# Tuning an antibody Fv against an FAD/NAD(P)-binding protein

The target was an FAD/NAD(P)-binding domain-containing protein from Alicyclobacillaceae, possibly just one domain of it. The site centred on an exposed, lysine-bearing loop, with a strand and nearby helices around it.

Target sequence: MDVLIIGGGVAGLSCALYTRKAGMKTLVLDQQKSQISQVKAVFNYPGVAQPISGDQWLSEARQQVTQLGGEIVTATVTGFTTKDRPYTVQTEDGQSYTAPYLVLAVNLGYELLTKHDFTLSVNEHVPSKKIRYVNETSFDGKTPYEGIYVAGLLANVPSQSVIAAGQGAFVGVQIASDFLQKPFMWHD

Starting Fv: VH: EVQLVESGAEVKKPGSSVKVSCKASGGTFSKAEYSWVRQAPGQGLEWMGGIYPEYGKINYAQKFQGRVTITADRSTSTVYMELSGLRSEDTAVYYCARRDDDDPDDETTLWGRGTLVTVSS VL: QSVLTQPPSASGTPGQRVTISCSGSSSDIDDNEVYWYQQLPGTAPKLLIYRDNKRASGVPDRFSGSKSGTSASLAISGLRSEDEADYYCATEDLFDIIKVFGGGTKLTVL

Backbone model:
Amino acid sequence: MDVLIIGGGVAGLSCALYTRKAGMKTLVLDQQKSQISQVKAVFNYPGVAQPISGDQWLSEARQQVTQLGGEIVTATVTGFTTKDRPYTVQTEDGQSYTAPYLVLAVNLGYELLTKHDFTLSVNEHVPSKKIRYVNETSFDGKTPYEGIYVAGLLANVPSQSVIAAGQGAFVGVQIASDFLQKPFMWHD
Amino acid sequence: EVQLVESGAEVKKPGSSVKVSCKASGGTFSKAEYSWVRQAPGQGLEWMGGIYPEYGKINYAQKFQGRVTITADRSTSTVYMELSGLRSEDTAVYYCARRDDDDPDDETTLWGRGTLVTVSS
Amino acid sequence: QSVLTQPPSASGTPGQRVTISCSGSSSDIDDNEVYWYQQLPGTAPKLLIYRDNKRASGVPDRFSGSKSGTSASLAISGLRSEDEADYYCATEDLFDIIKVFGGGTKLTVL
């Protein structure tokens, strides 16, 4: 694999779409805990004129990824490496996956993140104050570890699906550009 | 030290409304989440809704949607809950609860003493 | 409609360990944070456990919380007569300020 994306929500699938368009071997490890799955009708996403359920949005996004040759596996991540590239991800079923690019597109829990020297702050865009983001990240999702990115709420974006999609796609474009050693652009 | 002072007990007729207040003192009013939770005699706790004044965020339990209104007044550090269309089954103690999560490793929840609202003909 | 199910009652003798369960769907339990409250007779509730397994300040370490999948548990070790109370689980949404309470468990110390 060229890219491992932990999280099959809006940000993760958006990222995967772009890395696949760039020809990168892309695997999404989906824990099936996406916030949008709880939405009965999506009204706040430009271009979706007829409201669909969050589950239907996810189903259609997954089809886009798999039609481009991306792979999506249901798995719960229990650990990952940050010391040496390529990075390894362990799952609860005992499987192990390795890639030079890693995207953290779901909250893996405080203990797992701080174990790897990530520091966390409250995402002040989310009113519960229960969601945290990785310190020193911005909309580009870059972390101190080369080839490791954060996407979605971990990158301190508001809890809005269209924003998560845009930021996830931006992470995908950056990874693709680094992989290809030139600016990547998808124009149809 | 934060304290919650709730309004006094009330007796109401069916079909009327009640407005219960919860004044917070000794802390930063707007930087906490306030919930209204009721308990009918001999029954369990029932969440009615909440407000986070700093963000202007309000949520209501589906059961009370359309009957409950929660507001906050920053100038008096007071949260209000108004319940309309009262019935005898609305007889309960109404609690105000304040969640402070500035330190995620030392979160607190402070409960008021409760306000008894009795609905009788 | 979120529903958290607790046994209506539980009992134990002093010194024993008791466990109070809180059951729901995966979207109720696994996707949210679980809180536990103690309500002594005639008093307002008191926070025991926040964020699944964190003890509130001043709560003895014989109280512990855990969760797995569709279930959460409050365990009380070294049971004491003063632990006789009603115990409520609750979930708090990760994004909005939405809460759900369980039906409560009356704990009797024999």
């Amino acid at each position: 694999m060229d890219v491992l994306i932990i999280g099959g929500g809006v940000a993760g699938l958006s990222c995967a779409l772009y890395t696949r368009k760039a020809g990168m071997k892309t695997l999404v490890l989906d824990q099936q805990k996406s916030q949008i799955s709880q939405v009965k009708a999506v009204f706040n996403y430009p271009g979706v004129a007829q409201p669909i359920s969050g589950d239907q949005w996810l189903s259609e996004a997954r089809q886009q990824v798999t039609q481009l040759g991306g792979e999506i596996v249901t798995a719960t991540v229990t650990g990952f490496t940050t010391k040496d590239r390529p990075y390894t991800v362990q799952t609860e079923d005992g499987q192990s996956y390795t890639a030079p690019y890693l995207v953290l597109a779901v909250n893996l829990g405080y203990e797992l993140l701080t174990k790897h020297d990530f520091t966390l702050s409250v995402n002040e865009h989310v009113p519960s104050k229960k969601i945290r983001y990785v310190n020193e990240t911005s909309f580009d999702g870059k972390t101190p570890y080369e080839g490791i990115y954060v996407a979605g709420l971990l990158a301190n974006v508001p809890s809005q699906s269209v924003i998560a999609a845009g930021q996830g796609a931006f992470v995908g474009v950056q990874i693709a550009s680094d992989f290809l050693q030139k600016p990547f652009m998808w124009h149809d | 030290e934060v304290q919650l002072v709730e309004s006094g007990a009330e007796v109401k007729k069916p079909g009327s409304s009640v407005k219960v207040s919860c004044k917070a003192s000794g802390g930063t009013f707007s930087k906490a989440e306030y919930s209204w939770v009721r308990q009918a005699p001999g029954q369990g706790l029932e969440w009615m809704g909440g407000i986070y004044p700093e963000y202007g965020k309000i949520n209501y339990a589906q059961k009370f949607q359309g009957r409950v209104t929660i507001t906050a007044d920053r100038s008096t550090s007071t949260v209000y809950m108004e319940l309309s269309g009262l019935r005898s089954e609305d007889t309960a103690v109404y609690y105000c609860a304040r969640r402070d999560d500035d330190d995620p490793d030392d979160e607190t929840t402070l409960w008021g003493r409760g306000t008894l609202v009795t609905v009788s003909s | 409609q979120s529903v958290l199910t607790q046994p209506p009652s539980a009992s134990g003798t002093p010194g024993q360990r008791v466990t109070i369960s809180c059951s729901g769907s995966s979207s109720d339990i696994d996707d949210n944070e679980v809180y536990w409250y103690q309500q002594l007779p005639g008093t307002a509730p008191k926070l025991l456990i926040y964020r699944d397994n964190k003890r509130a300040s001043g709560v003895p370490d014989r109280f512990s919380g855990s969760k797995s999948g569709t279930s959460a548990s409050l365990a009380i070790s070294g049971l004491r007569s003063e632990d006789e109370a009603d115990y409520y689980c609750a979930t708090e949404d990760l994004f909005d300020i939405i809460k759900v309470f369980g039906g409560g468990t009356k704990l009797t110390v024999l």

HC and LC mark the antibody's heavy and light chains, each numbered sequentially rather than by an antibody scheme. All structures and outcomes here came from computation, not experiment.

## 1. HC R99Y and LC Y35H

The mutations were R to Y at HC position 99 and Y to H at LC position 35. Bottom line on this pair: far poorer predicted binding.

HC R99, in CDR-H3, had hydrogen-bonded to the target's S128 backbone, and LC Y35, in CDR-L1, to target K130. The variant had no reliable pose. Shorter histidine may have fallen short of the lysine, but either mutation could have been responsible.

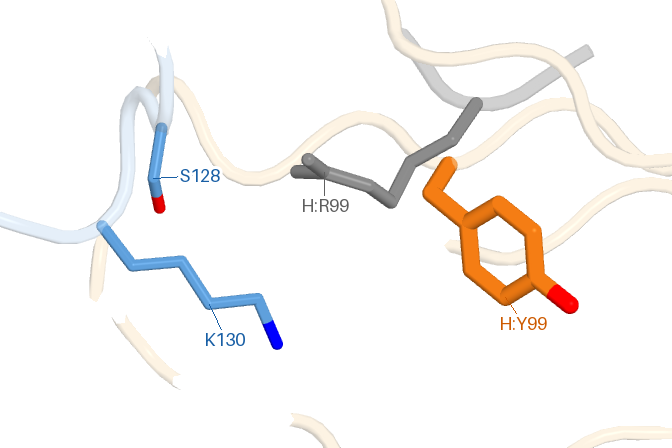
HC R99Y near target S128 and K130, with the old side chain gray, the new one orange and target residues blue. Throughout, dashed lines are the polar contacts of just the one model drawn; the text follows the consensus of the predictions, so the two can differ.

## 2. HC Y52W and LC E92W

This variant changed Y to W at HC position 52 and E to W at LC position 92. Predicted binding was severely impaired.

HC Y52, in CDR-H2, had rested against target K129, while LC E92, in CDR-L3, formed a salt bridge with target K130. No dependable complex emerged. Added bulk and the lost charge were both plausible causes.

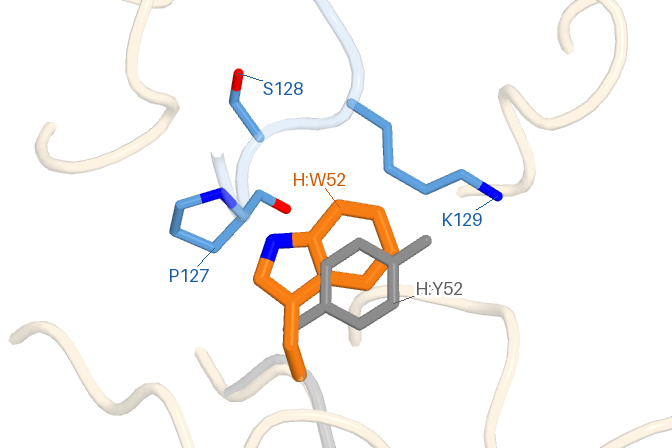
HC Y52W, laid onto the earlier design's pose, beside target P127, S128 and K129.

## 3. LC D31N and L94T

The LC went from D to N at position 31 and L to T at position 94. On this prediction, binding would be much weaker.

LC D31 had only grazed target K33 and Q38. LC L94 had lain against target K130 and I131, its backbone hydrogen-bonding to S128. Threonine offers less hydrophobic surface, though with no convincing pose this stayed a guess.

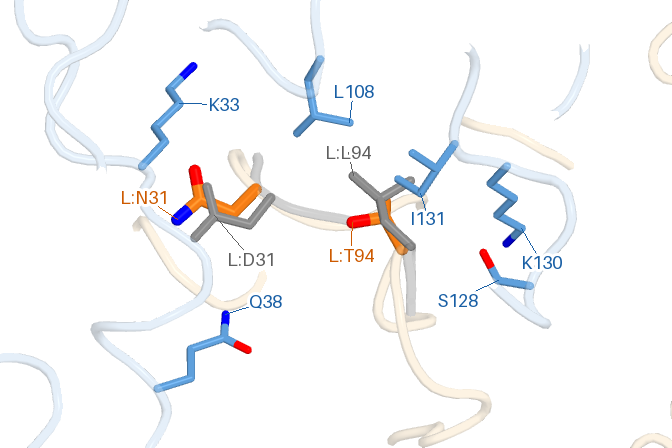
LC L94T and D31N with target K33, Q38, S128, K130 and I131.

## 4. LC D31Y and F95A

Here the LC changed from D to Y at position 31 and F to A at position 95. The computed binding call was a large loss.

LC F95, in CDR-L3, had nestled among target Q35, V126, I131 and L153. Alanine could hardly have filled that largely hydrophobic patch, and the variant could not be placed reliably. The new tyrosine at the interface edge may also have contributed.

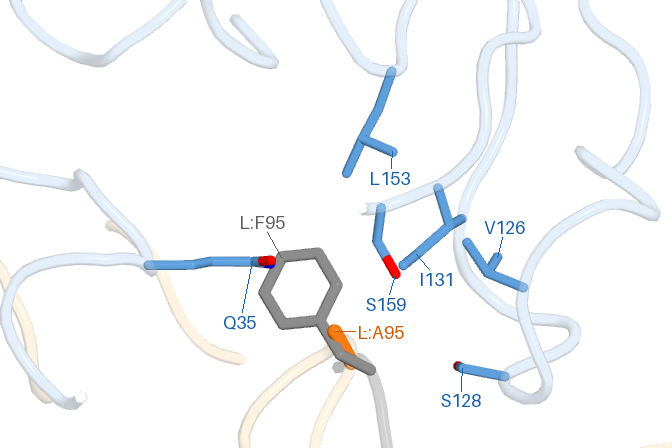
LC F95A with target Q35, V126, I131 and L153.

## 5. LC L94H

The only mutation was L to H at LC position 94. Bottom line: much poorer predicted binding.

The leucine's fit against target K130 and I131 gave way to an uncertain pose. Together with the threonine variant, this suggested that the spot preferred an aliphatic side chain to a polar one.

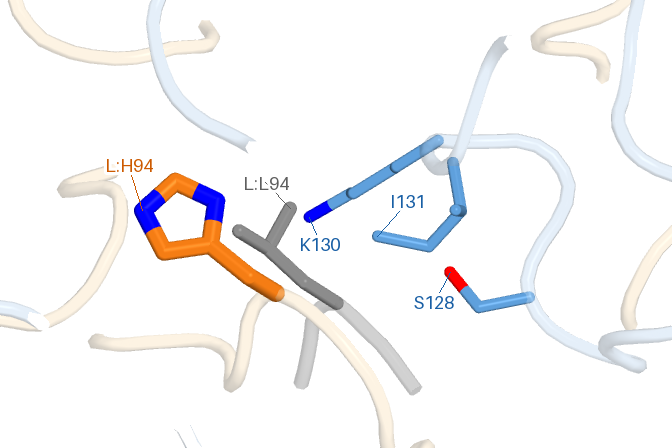
LC L94H beside target S128, K130 and I131.

## 6. HC P104I

This variant changed P to I at HC position 104, in CDR-H3. Predicted binding improved, making it the best design so far.

Proline had contacted target R132. Isoleucine kept that and also reached target Y110, so extra nonpolar contact probably helped. Elsewhere, LC D31 settled against target Q38 and HC E54 no longer sat close to the like-charged target E124, although LC L94 lost contact with K130.

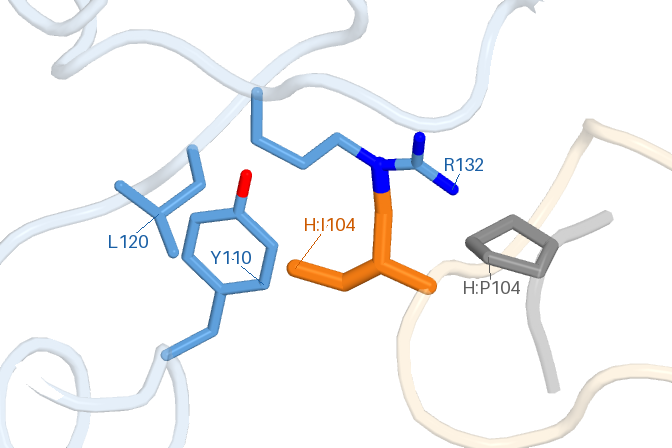
HC P104I with target Y110, L120 and R132.

## 7. LC E33V

The mutation was E to V at LC position 33, in CDR-L1. On this prediction, it would make binding far weaker.

The glutamate had formed a salt bridge with target K130, and the valine variant had no trustworthy pose. The lysine apparently needed this acidic partner even with LC E92 still present.

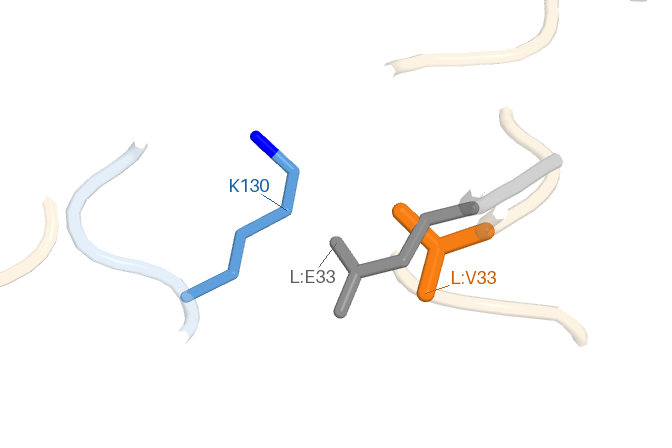
LC E33V beside target K130.

## 8. HC R99K

This variant changed R to K at HC position 99. The predicted binding call was a loss.

Arginine had hydrogen-bonded to the target's S128 backbone and leaned on K130. Lysine did neither, yet still put a positive charge near K130. It probably kept the repulsion without the compensating contacts.

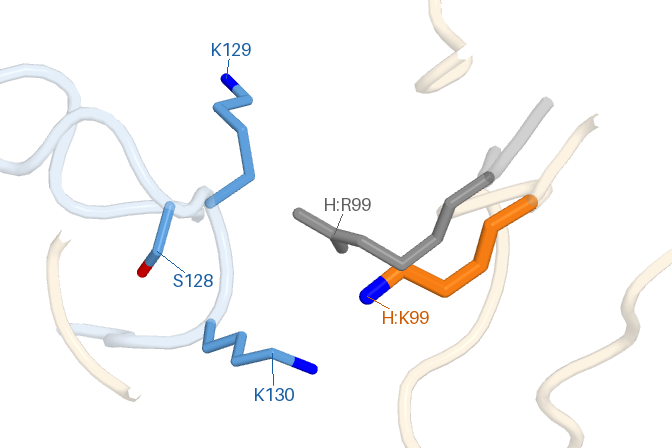
HC R99K with target S128, K129 and K130.

## 9. LC D31E and E33Q

The LC mutations were D to E at position 31 and E to Q at position 33. Bottom line on the pair: far poorer predicted binding.

LC D31 had hydrogen-bonded to target Q38, and LC E33 had paired with target K130. No reliable complex was found. Glutamine keeps glutamate's shape without its charge, so the result fitted a need for that salt bridge, though lengthening LC D31 could also have hurt.

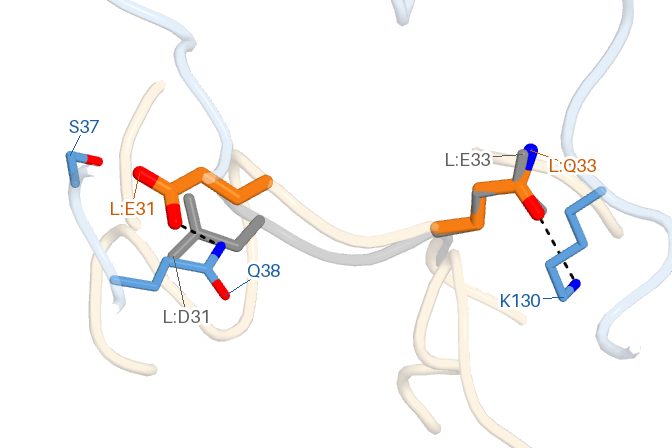
LC D31E and E33Q with target S37, Q38 and K130.

## 10. HC Y55R and K57Y

In CDR-H2, the HC changed from Y to R at position 55 and K to Y at position 57. Predicted binding was greatly improved, and this became the best design so far.

HC position 55 switched from contacting target K129 to contacting E124, a natural partner for arginine. HC Y57 kept the lysine's contact with target P127 and added a hydrogen bond to the E124 backbone. HC Y52 now also hydrogen-bonded to E124, and HC K31 gained a backbone hydrogen bond to K129.

This network apparently outweighed the contacts lost between LC L94 and target I131, and between LC F95 and target L153. Neither mutation was tested alone.

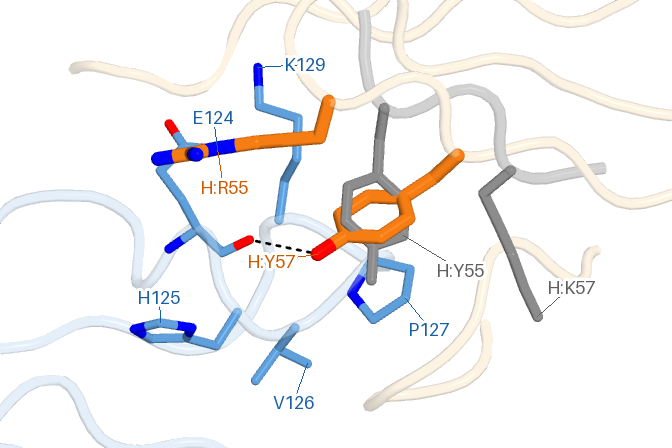
HC Y55R and K57Y with target E124, P127 and K129.

## 11. HC R55Y and LC D93G

This variant changed R to Y at HC position 55 and D to G at LC position 93. On this prediction, binding would be much weaker.

The restored tyrosine left target E124 for K129, and the new hydrogen bonds from HC Y52 and K31 disappeared. LC position 93 only brushed target S128 and K130 either way. That pointed toward the loss of arginine, although glycine could have loosened CDR-L3.

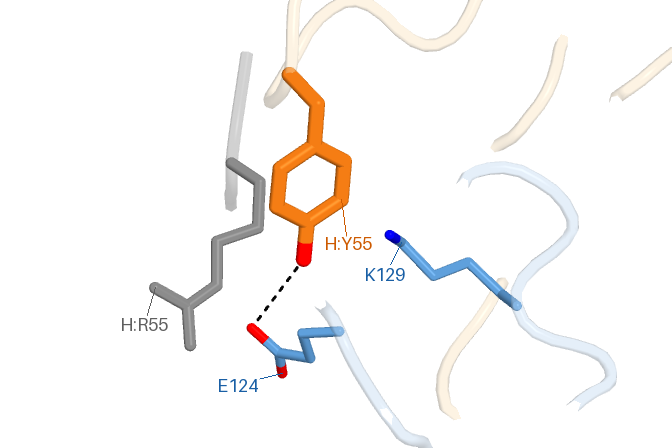
HC R55Y with target E124 and K129.

## 12. HC Y57N and I104H

The HC mutations were Y to N at position 57 and I to H at position 104. The computed binding call was a large loss.

Asparagine still touched target P127 but lacked the hydrogen bond to the E124 backbone. Histidine lost target Y110 and scarcely reached R132. The HC Y52 and K31 hydrogen bonds vanished again, and HC R55 ended up near the like-charged target K129. Arginine alone seemed unable to hold the network together, though the blame could not be divided between the mutations.

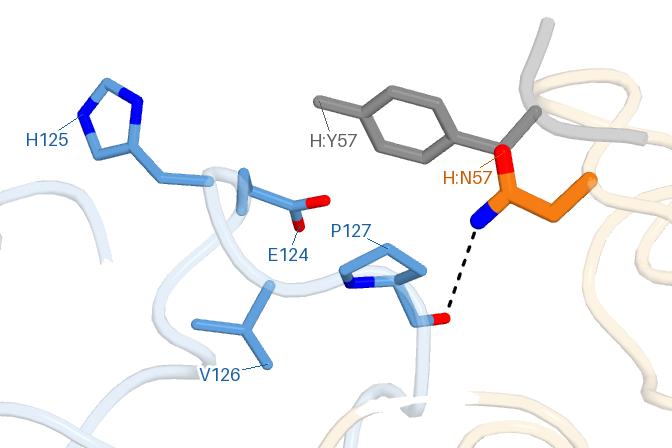
HC Y57N with target E124, H125, V126 and P127.

## 13. HC D101N and LC D30E

This variant changed D to N at HC position 101 and D to E at LC position 30. Bottom line: improved predicted binding, and a new best design so far.

In CDR-H3, HC N101 traded aspartate's salt bridge with target K129 for hydrogen bonds to that lysine's side chain and backbone, keeping its backbone bond to target R132. Asparagine can donate as well as accept hydrogen bonds, which may have suited this spot.

LC position 30 had no consistent target contact before or after, but its contribution could not be excluded. HC R99 lost its bond to target S128, so that bond seemed dispensable here.

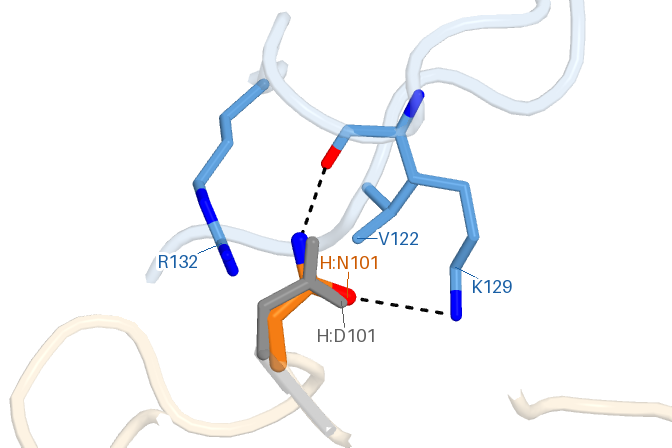
HC D101N with target V122, K129 and R132.

## 14. LC E92L

The mutation was E to L at LC position 92. Predicted binding was severely impaired.

The glutamate had lain against target K130 and paired with its charge. Leucine is similar in size but uncharged, and it gave no credible pose, which suggested that nonpolar contact could not replace the salt bridge.

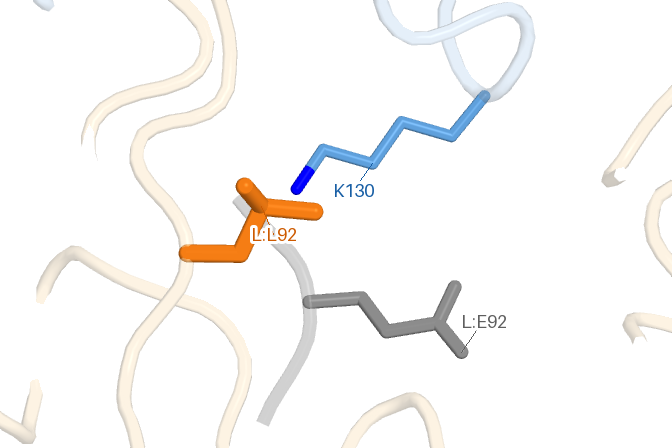
LC E92L beside target K130.

## 15. LC E92V

This variant changed E to V at LC position 92. On this prediction, binding would be far weaker.

Valine also removed the salt bridge to target K130 and left the pose uncertain. Large, medium and small hydrophobic replacements had all fared badly, making lost charge the likeliest shared cause.

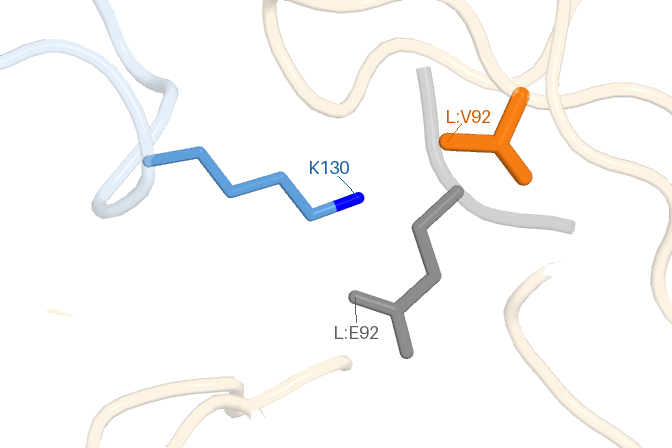
LC E92V beside target K130.

## The best design and what the target wants

Variant 13 was the best overall, with far better predicted binding than the start and a confidently modelled interface. It carried HC Y55R, K57Y, D101N and P104I, plus LC D30E.

Final Fv: VH: EVQLVESGAEVKKPGSSVKVSCKASGGTFSKAEYSWVRQAPGQGLEWMGGIYPERGYINYAQKFQGRVTITADRSTSTVYMELSGLRSEDTAVYYCARRDNDDIDDETTLWGRGTLVTVSS VL: QSVLTQPPSASGTPGQRVTISCSGSSSDIEDNEVYWYQQLPGTAPKLLIYRDNKRASGVPDRFSGSKSGTSASLAISGLRSEDEADYYCATEDLFDIIKVFGGGTKLTVL

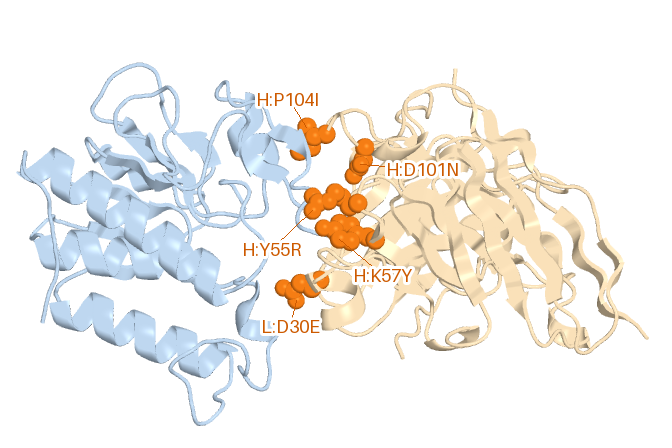
The final complex, with the target pale blue, the binder pale orange and side chains that differ from the start as orange spheres.

The predictions favored surrounding target K130 with glutamates at LC positions 33 and 92, alongside the hydroxyl of LC Y35. They also favored hydrophobic side chains in CDR-L3, with LC L94 against target L108 and K130, and LC F95 against V126 and I131.

On the HC, they favored R55 and Y57 together with Y52 around target E124 and P127, and aliphatic I104 against target Y110 and R132. Hydrogen-bonding N101 appeared to suit target K129, although it was only tested with LC D30E.

The clearest things to avoid, on these predictions, were removing either glutamate beside target K130, putting a polar residue at LC position 94, and replacing HC R99 with lysine.